# An antibody Fv against AlpA, mutation by mutation

Our starting design is an antibody Fv seated on a largely helical face of AlpA, a putative DNA-binding transcriptional regulator from Micromonosporaceae.

Target: MESSTFRLMGVHEIRIRIGGLSRQQAYLLVNRPDFPEPVAVLAQGKVWLVDEVEAWLTTRQSSEEGDLRPP

Starting design: VH: QVQLVQSGAEVKKPGASVKVSCKGSGYNFTDADIHWVRQAPGQRLEWIGEIDPEDGETYYNQKFKGRVTLTVDISASTAYMELSSLRSEDTAVYYCARGFDPNSAFDDSEVWGQGTLVTVSS VL: DVVMTQSPLSLPVTPGEPASISCRSSQSLVDRFGINLLNWYLQKPGQSPQLLIYGASIRASGVPDRFSGSGSGTDFTLKISRVEAEDVGVYYCMQFARTPSTFGQGTKVEIK

This is the structural model for those sequences.
């Protein structure tokens, strides 16, 4: 039996990938109606497919204004 | 039920230090940040800083840099704020608050402790 | 620091009437994803602050639908469609777009 390997990320990995996100900013981001749905919701947290999150980020970067950054 | 319970009121002299505790219950302590906010009598709320209990990472209001230290004891589900070199202007009610848990679909409420009065007088 | 300015600072209201509180920031609070990083809090007499609205317009769990938030960028409004006696207290806006997070001066709502 061949198993599939998926590239997965949680909220912590999303915060690192984007950089400069507080947990509150991350909460707002991942609960947007247009943000990808988690592929799993575990006791440890929500899990997303990396490819879906990356695709979402690419679409958003083309329509973003400017960056806000914590110091 | 999520709850934050803070230590009792403190009276200090100028130049001393104070350490306020904030014990969390009813949730996994490492799932959300702990923020510290104070309110001097008759004044607006003022953010002091925050700590991520998972890795101990802290962010401080530069106004307090060098005087404030935020720590956690995960095994006790308790956060601490220590403020040193106290001045009379530091007299305030100090609050801890648990921020949002981005891993929970239903945790969209902040939870605040009951507040700790710290009085600094000669 | 981002300066948060509320108006009015005192708001006496008749029960059953609407109320409106303005909050203005010295810098835009919209993040790179179009999200407004602004919260509204109520501090009832003798109590800790409680969250009412987050992300400028989203009601926190358990908050009655008579409370609504609107606005974007630098200008934000909290509305109470029909003020009740339990709504008295001091209302604060807070930004968390830039460190340090900062609060407005507060708006004291009281029954006249």
């Amino acid at each position: 039996m061949e198993s599939s390997t998926f590239r997965l990320m949680g909220v912590h990995e999303i915060r690192i990938r984007i950089g400069g996100l507080s947990r509150q900013q991350a909460y707002l981001l991942v609960n947007r109606p247009d943000f990808p749905e988690p592929v799993a919701v575990l006791a440890q947290g929500k899990v997303w497919l990396v490819d879906e999150v990356e695709a979402w980020l690419t679409t958003r970067q083309s329509s973003e204004e400017g960056d806000l950054r914590p110091p | 039920q999520v709850q934050l319970v803070q230590s009792g009121a403190e009276v200090k002299k100028p130049g001393a230090s104070v350490k306020v505790s904030c014990k969390g219950s009813g949730y996994n302590f490492t799932d959300a940040d702990i923020h510290w906010v104070r309110q001097a009598p008759g004044q607006r709320l003022e953010w002091i800083g925050e700590i991520d209990p998972e890795d101990g990472e802290t962010y401080y209001n530069q106004k307090f840099k060098g005087r404030v230290t935020l720590t956690v004891d995960i095994s006790a589900s308790t956060a601490y704020m220590e403020l040193s070199s106290l001045r009379s202007e530091d007299t305030a009610v100090y609050y801890c608050a648990r921020g949002f848990d981005p891993n929970s679909a239903f945790d969209d409420s902040e939870v605040w402790g009951q507040g700790t009065l710290v009085t600094v007088s000669s | 620091d981002v300066v948060m300015t509320q108006s009015p600072l005192s708001l006496p209201v008749t029960p059953g009437e609407p109320a409106s509180i303005s909050c203005r920031s010295s810098q835009s609070l919209v993040d790179r994803f179009g999200i407004n990083l602004l919260n509204w809090y109520l501090q009832k007499p003798g109590q800790s602050p409680q969250l009412l609205i987050y992300g400028a317009s989203i009601r926190a769990s358990g908050v009655p639908d008579r409370f609504s938030g609107s606005g974007s960028g630098t200008d934000f409004t909290l509305k109470i469609s029909r003020v009740e006696a339990e709504d008295v207290g001091v209302y604060y806006c807070m930004q968390f777009a830039r460190t340090p997070s900062t609060f407005g001066q507060g708006t004291k709502v009281e029954i006249k």

Binder residues carry H: or L: for the heavy or light chain, and target residues have no prefix. Numbering is sequential along each chain. Every structure and binding verdict here comes from computation, not experiment.

H:Asp33, H:Asp52 and H:Glu54 form salt bridges with Arg23, while CDR-H3 lies against Tyr27. L:Phe33 rests on a mostly hydrophobic patch around Trp56. This design is our first baseline, which changes only when a step improves on it.

## H:p.Phe100Gln + H:p.Asn103Tyr + L:p.Arg32Val

H:Phe100 contacts Gln24 and Tyr27, H:Asn103 meets Gly45, and L:Arg32 hydrogen-bonds to the backbone of Ile18 and Gly19. Would this variant lose grip?

No, its predicted grip stays about the same. H:Tyr103 reaches Val11, His12 and Arg23 and bonds to Arg15, but the pose shifts, H:Gln100 leaves Gln24, and L:Val32 loses the backbone bonds. Gains and losses may cancel.

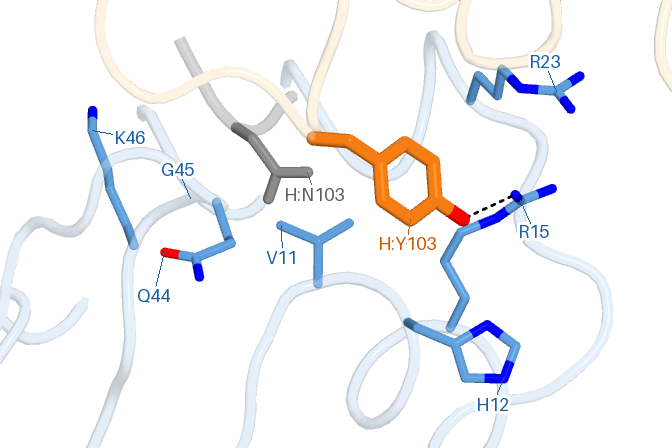
H:p.Asn103Tyr near Val11, His12, Arg15 and Arg23, with the old side chain gray, the new one orange and target residues blue. Only one of the repeated predictions is pictured each time, with dashes for its possible hydrogen bonds; the discussion ignores those that don't recur across predictions.

## H:p.Asp101Ile + H:p.Pro102Val + H:p.Ala105Glu

H:Pro102 nestles among Val11, Arg23, Ala26 and Tyr27, while H:Asp101 grazes Tyr27 and H:Ala105 grazes Lys46. How does this variant stack up against the baseline?

It is modelled as roughly level. H:Val102 keeps proline's partners except Ala26, and the other new residues find no lasting contact. Valine, also compact and nonpolar, seems an adequate substitute.

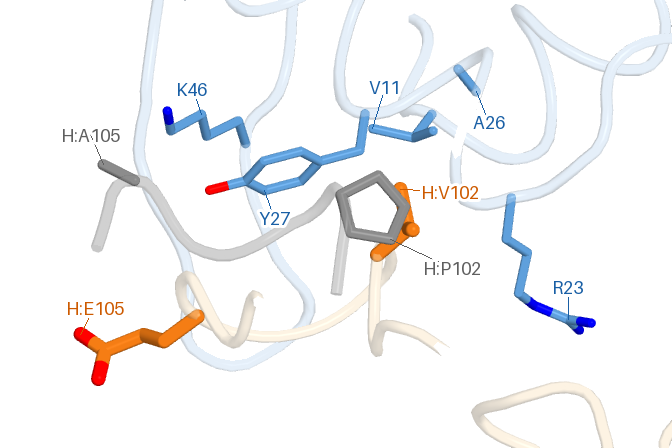
H:p.Pro102Val + H:p.Ala105Glu with Val11, Arg23, Tyr27 and Lys46.

## H:p.Asp31Gly + H:p.Ala105Ser

H:Asp31 bonds to Arg23 through its own backbone, and H:Ala105 brushes Lys46. Does this pair hurt or help binding?

It helps in the prediction and becomes the baseline. Both contacts persist, the first needing no side chain, and H:Asn103 gains Val11. The loops may settle better, though we cannot credit either mutation alone.

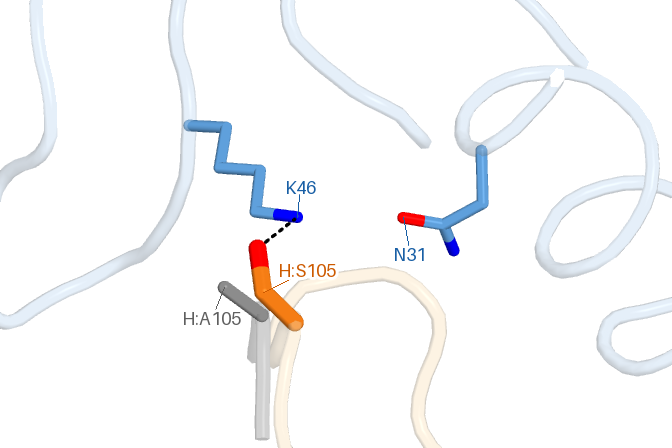
H:p.Ala105Ser with Asn31 and Lys46.

## H:p.Glu50Tyr

H:Glu50, in CDR-H2, has no stable target partner. Would tyrosine loosen the grip?

No, the computed grip is about unchanged. The ring only skims Ser22 and Pro70, probably too lightly to matter.

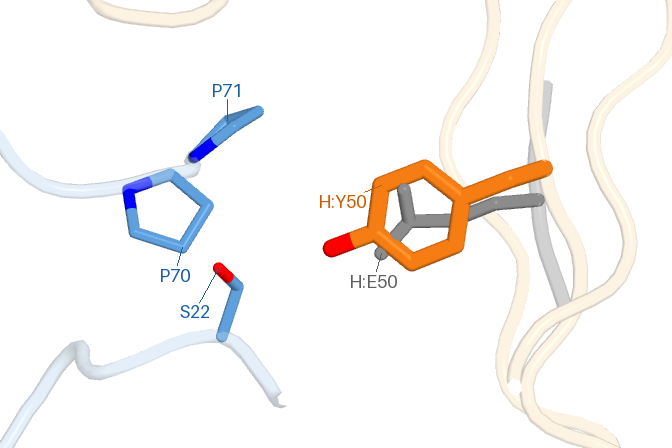
H:p.Glu50Tyr with Ser22 and Pro70.

## L:p.Leu37Tyr

L:Leu37, in CDR-L1, leans on Gln25. Where does the tyrosine variant stand against the baseline?

It is predicted to be ahead, and we carry it forward. L:Tyr37 spans Gln25 and Leu28, while hydrogen bonds appear from other binder residues to Gln24 and Gln25. The larger ring plausibly fills space and steadies its surroundings.

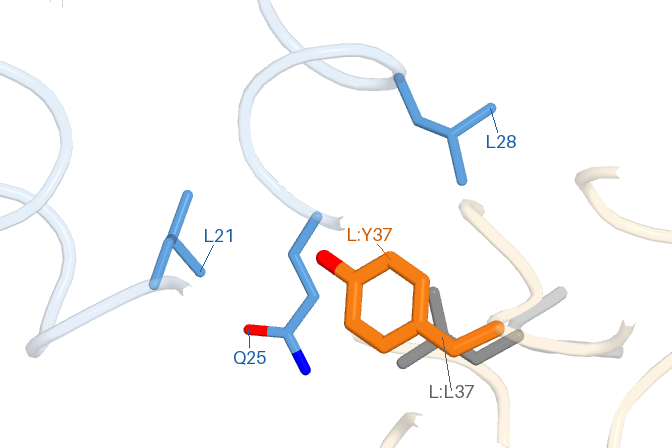
L:p.Leu37Tyr with Gln25 and Leu28.

## H:p.Gly31Asp + L:p.Arg32Leu + L:p.Tyr37Asn

H:Gly31 bonds to Arg23, L:Arg32 now just grazes Ile18 and Glu64, and L:Tyr37 covers Gln25 and Leu28. Do these mutations hurt or help?

They hurt predicted binding badly. H:Asp31 keeps the backbone bond and L:Leu32 skims Glu64 and Glu65. L:Asn37 bonds to Gln25 but abandons Leu28, and other bonds to Gln24 and Gln25 vanish. Losing the ring is a likely cause, though not isolated.

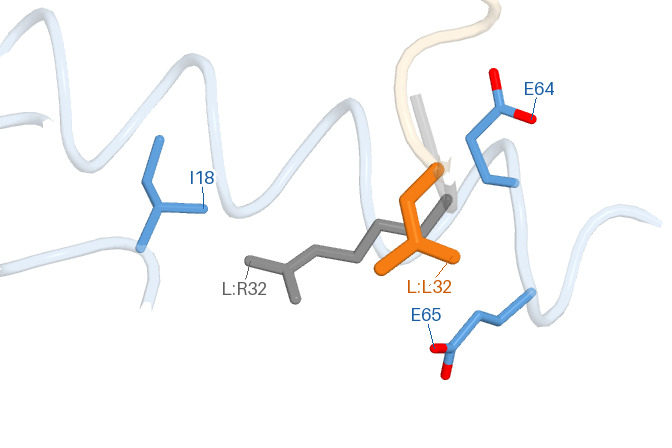
L:p.Arg32Leu with Ile18, Glu64 and Glu65.

## H:p.Asp52Leu + L:p.Ile58Met + L:p.Phe96Asp

H:Asp52 pairs with Arg23, L:Ile58 brushes Leu28, and L:Phe96, in CDR-L3, lies across Gln24, Gln25 and Leu28. Would this variant lose grip?

Yes, its modelled grip loosens sharply. H:Leu52 touches Arg23 without a salt bridge, L:Met58 loses contact, and L:Asp96 scarcely reaches the glutamines. Lost charge pairing and lost packing probably both contribute.

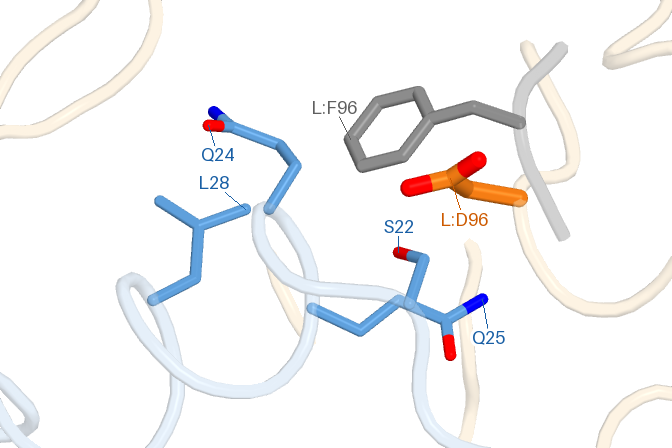
L:p.Phe96Asp with Gln24, Gln25 and Leu28.

## L:p.Ala97Gly

The backbone of L:Ala97 hydrogen-bonds to Gln25. How does glycine compare?

It is roughly level in predicted binding. The bond gives way to glancing contacts with Gln25 and the target's tail, suggesting that it is dispensable.

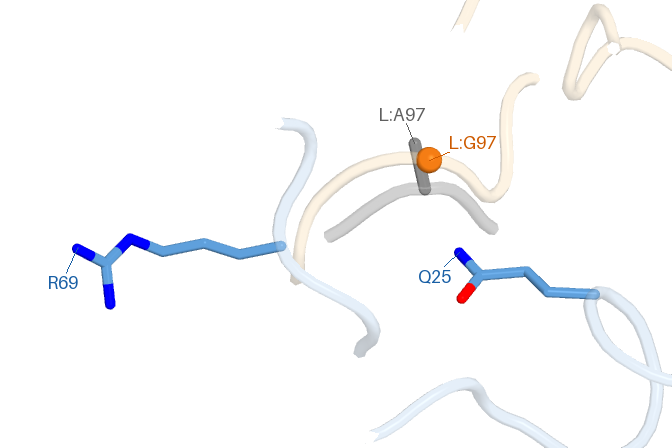
L:p.Ala97Gly with Gln25 and Arg69.

## H:p.Phe100Leu + L:p.Ala97Gly

H:Phe100 presses on Gln24 and Tyr27, with a backbone bond to Gln24, and L:Ala97 bonds to Gln25. Does changing both hurt or help?

Neither, by computation, so the baseline stands. H:Leu100 keeps only Tyr27, L:Gly97 grazes Gln25, and H:Asp52 gains a salt bridge to Arg15, perhaps offsetting the losses.

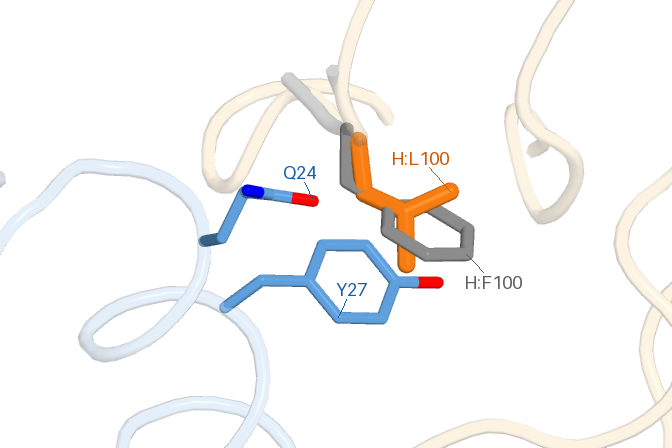
H:p.Phe100Leu with Gln24 and Tyr27.

## H:p.Asp52Trp + L:p.Ile58Phe

H:Asp52 makes its salt bridge to Arg23, and L:Ile58 sits at the edge of Leu28. How do two aromatics stack up against the baseline?

They are predicted to fall behind. H:Trp52 rests on Ser22 instead, and L:Phe58 finds no steady partner. Bulk apparently cannot replace the charge pair, although either mutation could contribute.

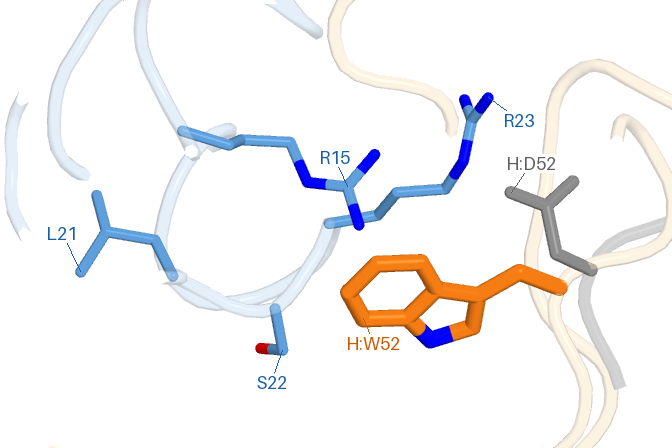
H:p.Asp52Trp with Ser22 and Arg23.

## H:p.Phe100Leu

We return to H:Phe100, against Gln24 and Tyr27. Would leucine alone cost grip?

No, the expected grip is much the same. Leucine retains the Tyr27 packing and the backbone bond to Gln24, so the ring seems unnecessary.

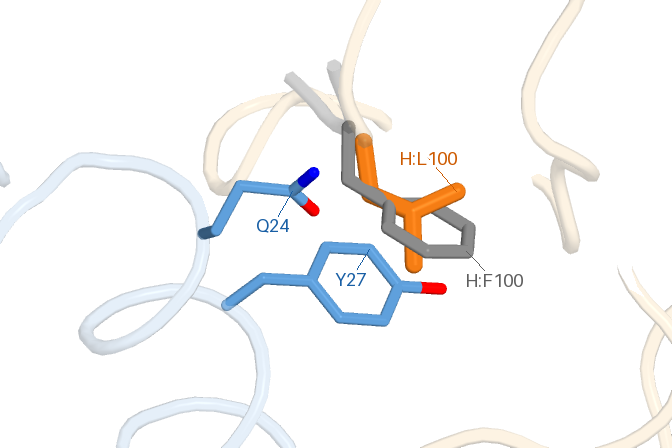
H:p.Phe100Leu beside Gln24 and Tyr27.

## L:p.Phe96Leu

L:Phe96 covers Gln24, Gln25 and Leu28, and its backbone bonds to Gln25. Does the same substitution hurt or help here?

It greatly hurts predicted binding. L:Leu96 holds only Gln24, and H:Phe100 and H:Glu110 lose their bonds to that residue. Since leucine is also hydrophobic, the ring's size and flat shape are probably what matter.

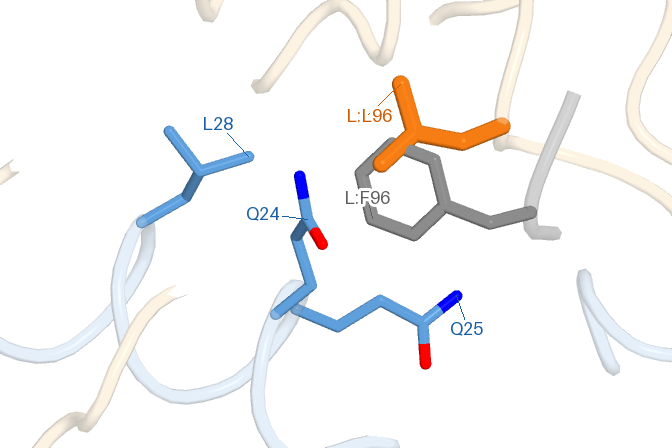
L:p.Phe96Leu with Gln24, Gln25 and Leu28.

## H:p.Asp52Lys + H:p.Asp108Asn + L:p.Phe33Ser

H:Asp52 pairs with Arg23, H:Asp108 grazes Tyr27, and L:Phe33 sits among Ile18, Leu29, Trp56, Leu57 and Arg60. Where does this variant stand?

It is far behind in modelled binding. H:Asn108 settles against Tyr27, but H:Lys52 loses the salt bridge and brings positive charge near Arg15. L:Ser33 makes backbone bonds yet packs only against Trp56. Repulsion and an uncovered hydrophobic patch are both plausible causes.

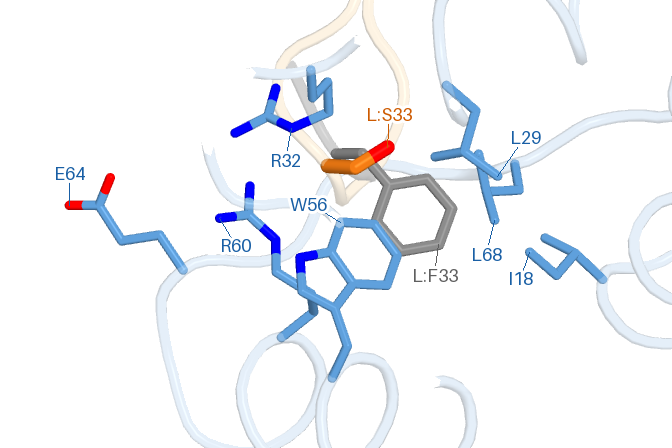
L:p.Phe33Ser with Ile18, Leu29, Trp56 and Arg60.

## H:p.Glu54Gln + H:p.Gly99Thr

H:Glu54 forms a salt bridge with Arg23, and H:Gly99 brushes Gln24. Would this pair loosen the grip?

No, the predicted grip holds about steady. H:Gln54 still hydrogen-bonds to Arg23, and H:Thr99 meets Gln24 as other bonds to Gln24 disappear. The remaining acids may be enough for Arg23.

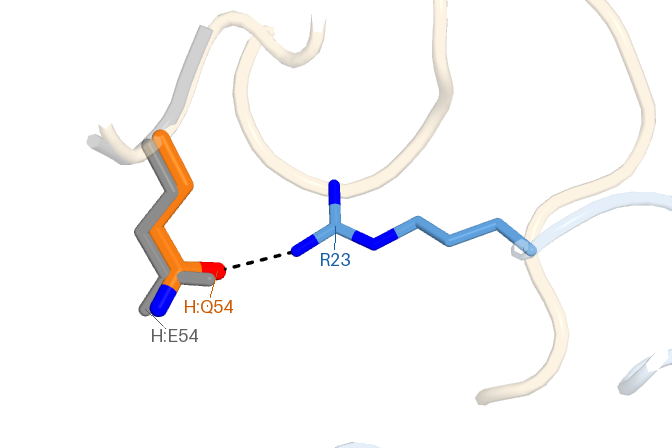
H:p.Glu54Gln with Arg23.

## H:p.Phe100Leu + H:p.Ser109Lys + L:p.Ala97Gly

H:Phe100 contacts Gln24 and Tyr27, L:Ala97 bonds to Gln25, and H:Ser109, in CDR-H3, has no lasting target contact. Does this combination hurt or help?

It helps computed binding and becomes the baseline. H:Leu100 keeps Tyr27 and L:Gly97 grazes Gln25. H:His35 replaces H:Glu110 in bonding to Gln24, and H:Asp108 closes on Tyr27. The other two mutations were level together, so H:Lys109 appears decisive in this setting. It makes no steady target contact, so any effect is presumably indirect.

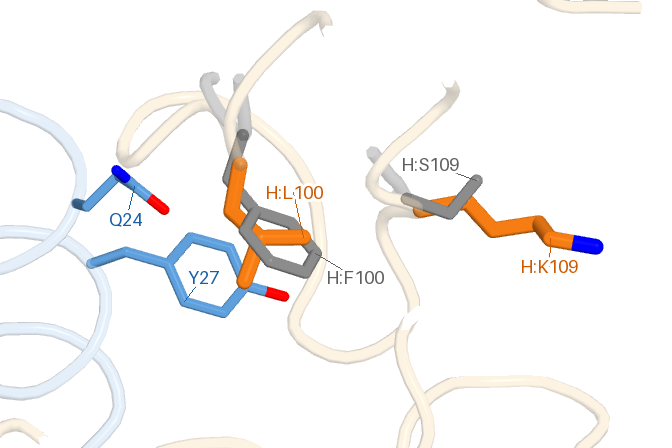
H:p.Phe100Leu + H:p.Ser109Lys with Gln24 and Tyr27.

## What does AlpA want from a binder?

The best design carries H:p.Asp31Gly + H:p.Phe100Leu + H:p.Ala105Ser + H:p.Ser109Lys + L:p.Leu37Tyr + L:p.Ala97Gly. It is predicted to bind far better than the start, with a confidently modelled interface.

Final design: VH: QVQLVQSGAEVKKPGASVKVSCKGSGYNFTGADIHWVRQAPGQRLEWIGEIDPEDGETYYNQKFKGRVTLTVDISASTAYMELSSLRSEDTAVYYCARGLDPNSSFDDKEVWGQGTLVTVSS VL: DVVMTQSPLSLPVTPGEPASISCRSSQSLVDRFGINYLNWYLQKPGQSPQLLIYGASIRASGVPDRFSGSGSGTDFTLKISRVEAEDVGVYYCMQFGRTPSTFGQGTKVEIK

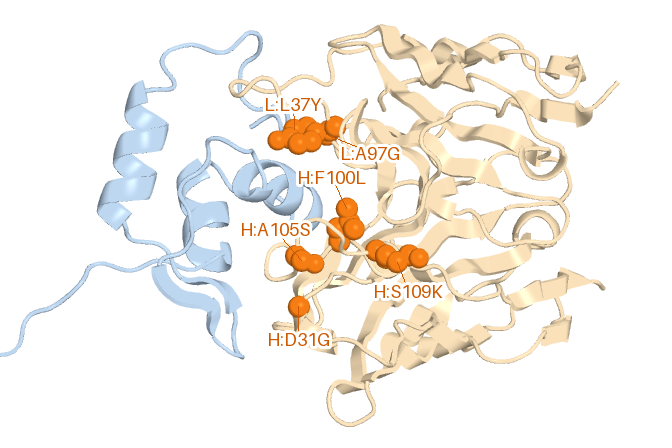
The final complex, with the target pale blue, the binder pale orange and side chains that differ from the start as orange spheres.

The predictions favor acids around Arg23, supplied by H:Asp33, H:Asp52 and H:Glu54, though the last tolerates glutamine. They favor aromatic rings across Gln25 and Leu28, where single mutations support L:Tyr37 and L:Phe96. Against Tyr27, nonpolar H:Leu100 and H:Pro102 suffice, while L:Phe33 appears suited to the patch around Trp56. They also favor keeping H:Gly31 with H:Ser105, and H:Lys109 with its companion mutations.

They argue against shrinking L:Phe96 or making it acidic. With less certainty, because those mutations came in groups, they discourage small polar residues in place of L:Phe33 or L:Tyr37, and hydrophobic or positive ones in place of H:Asp52.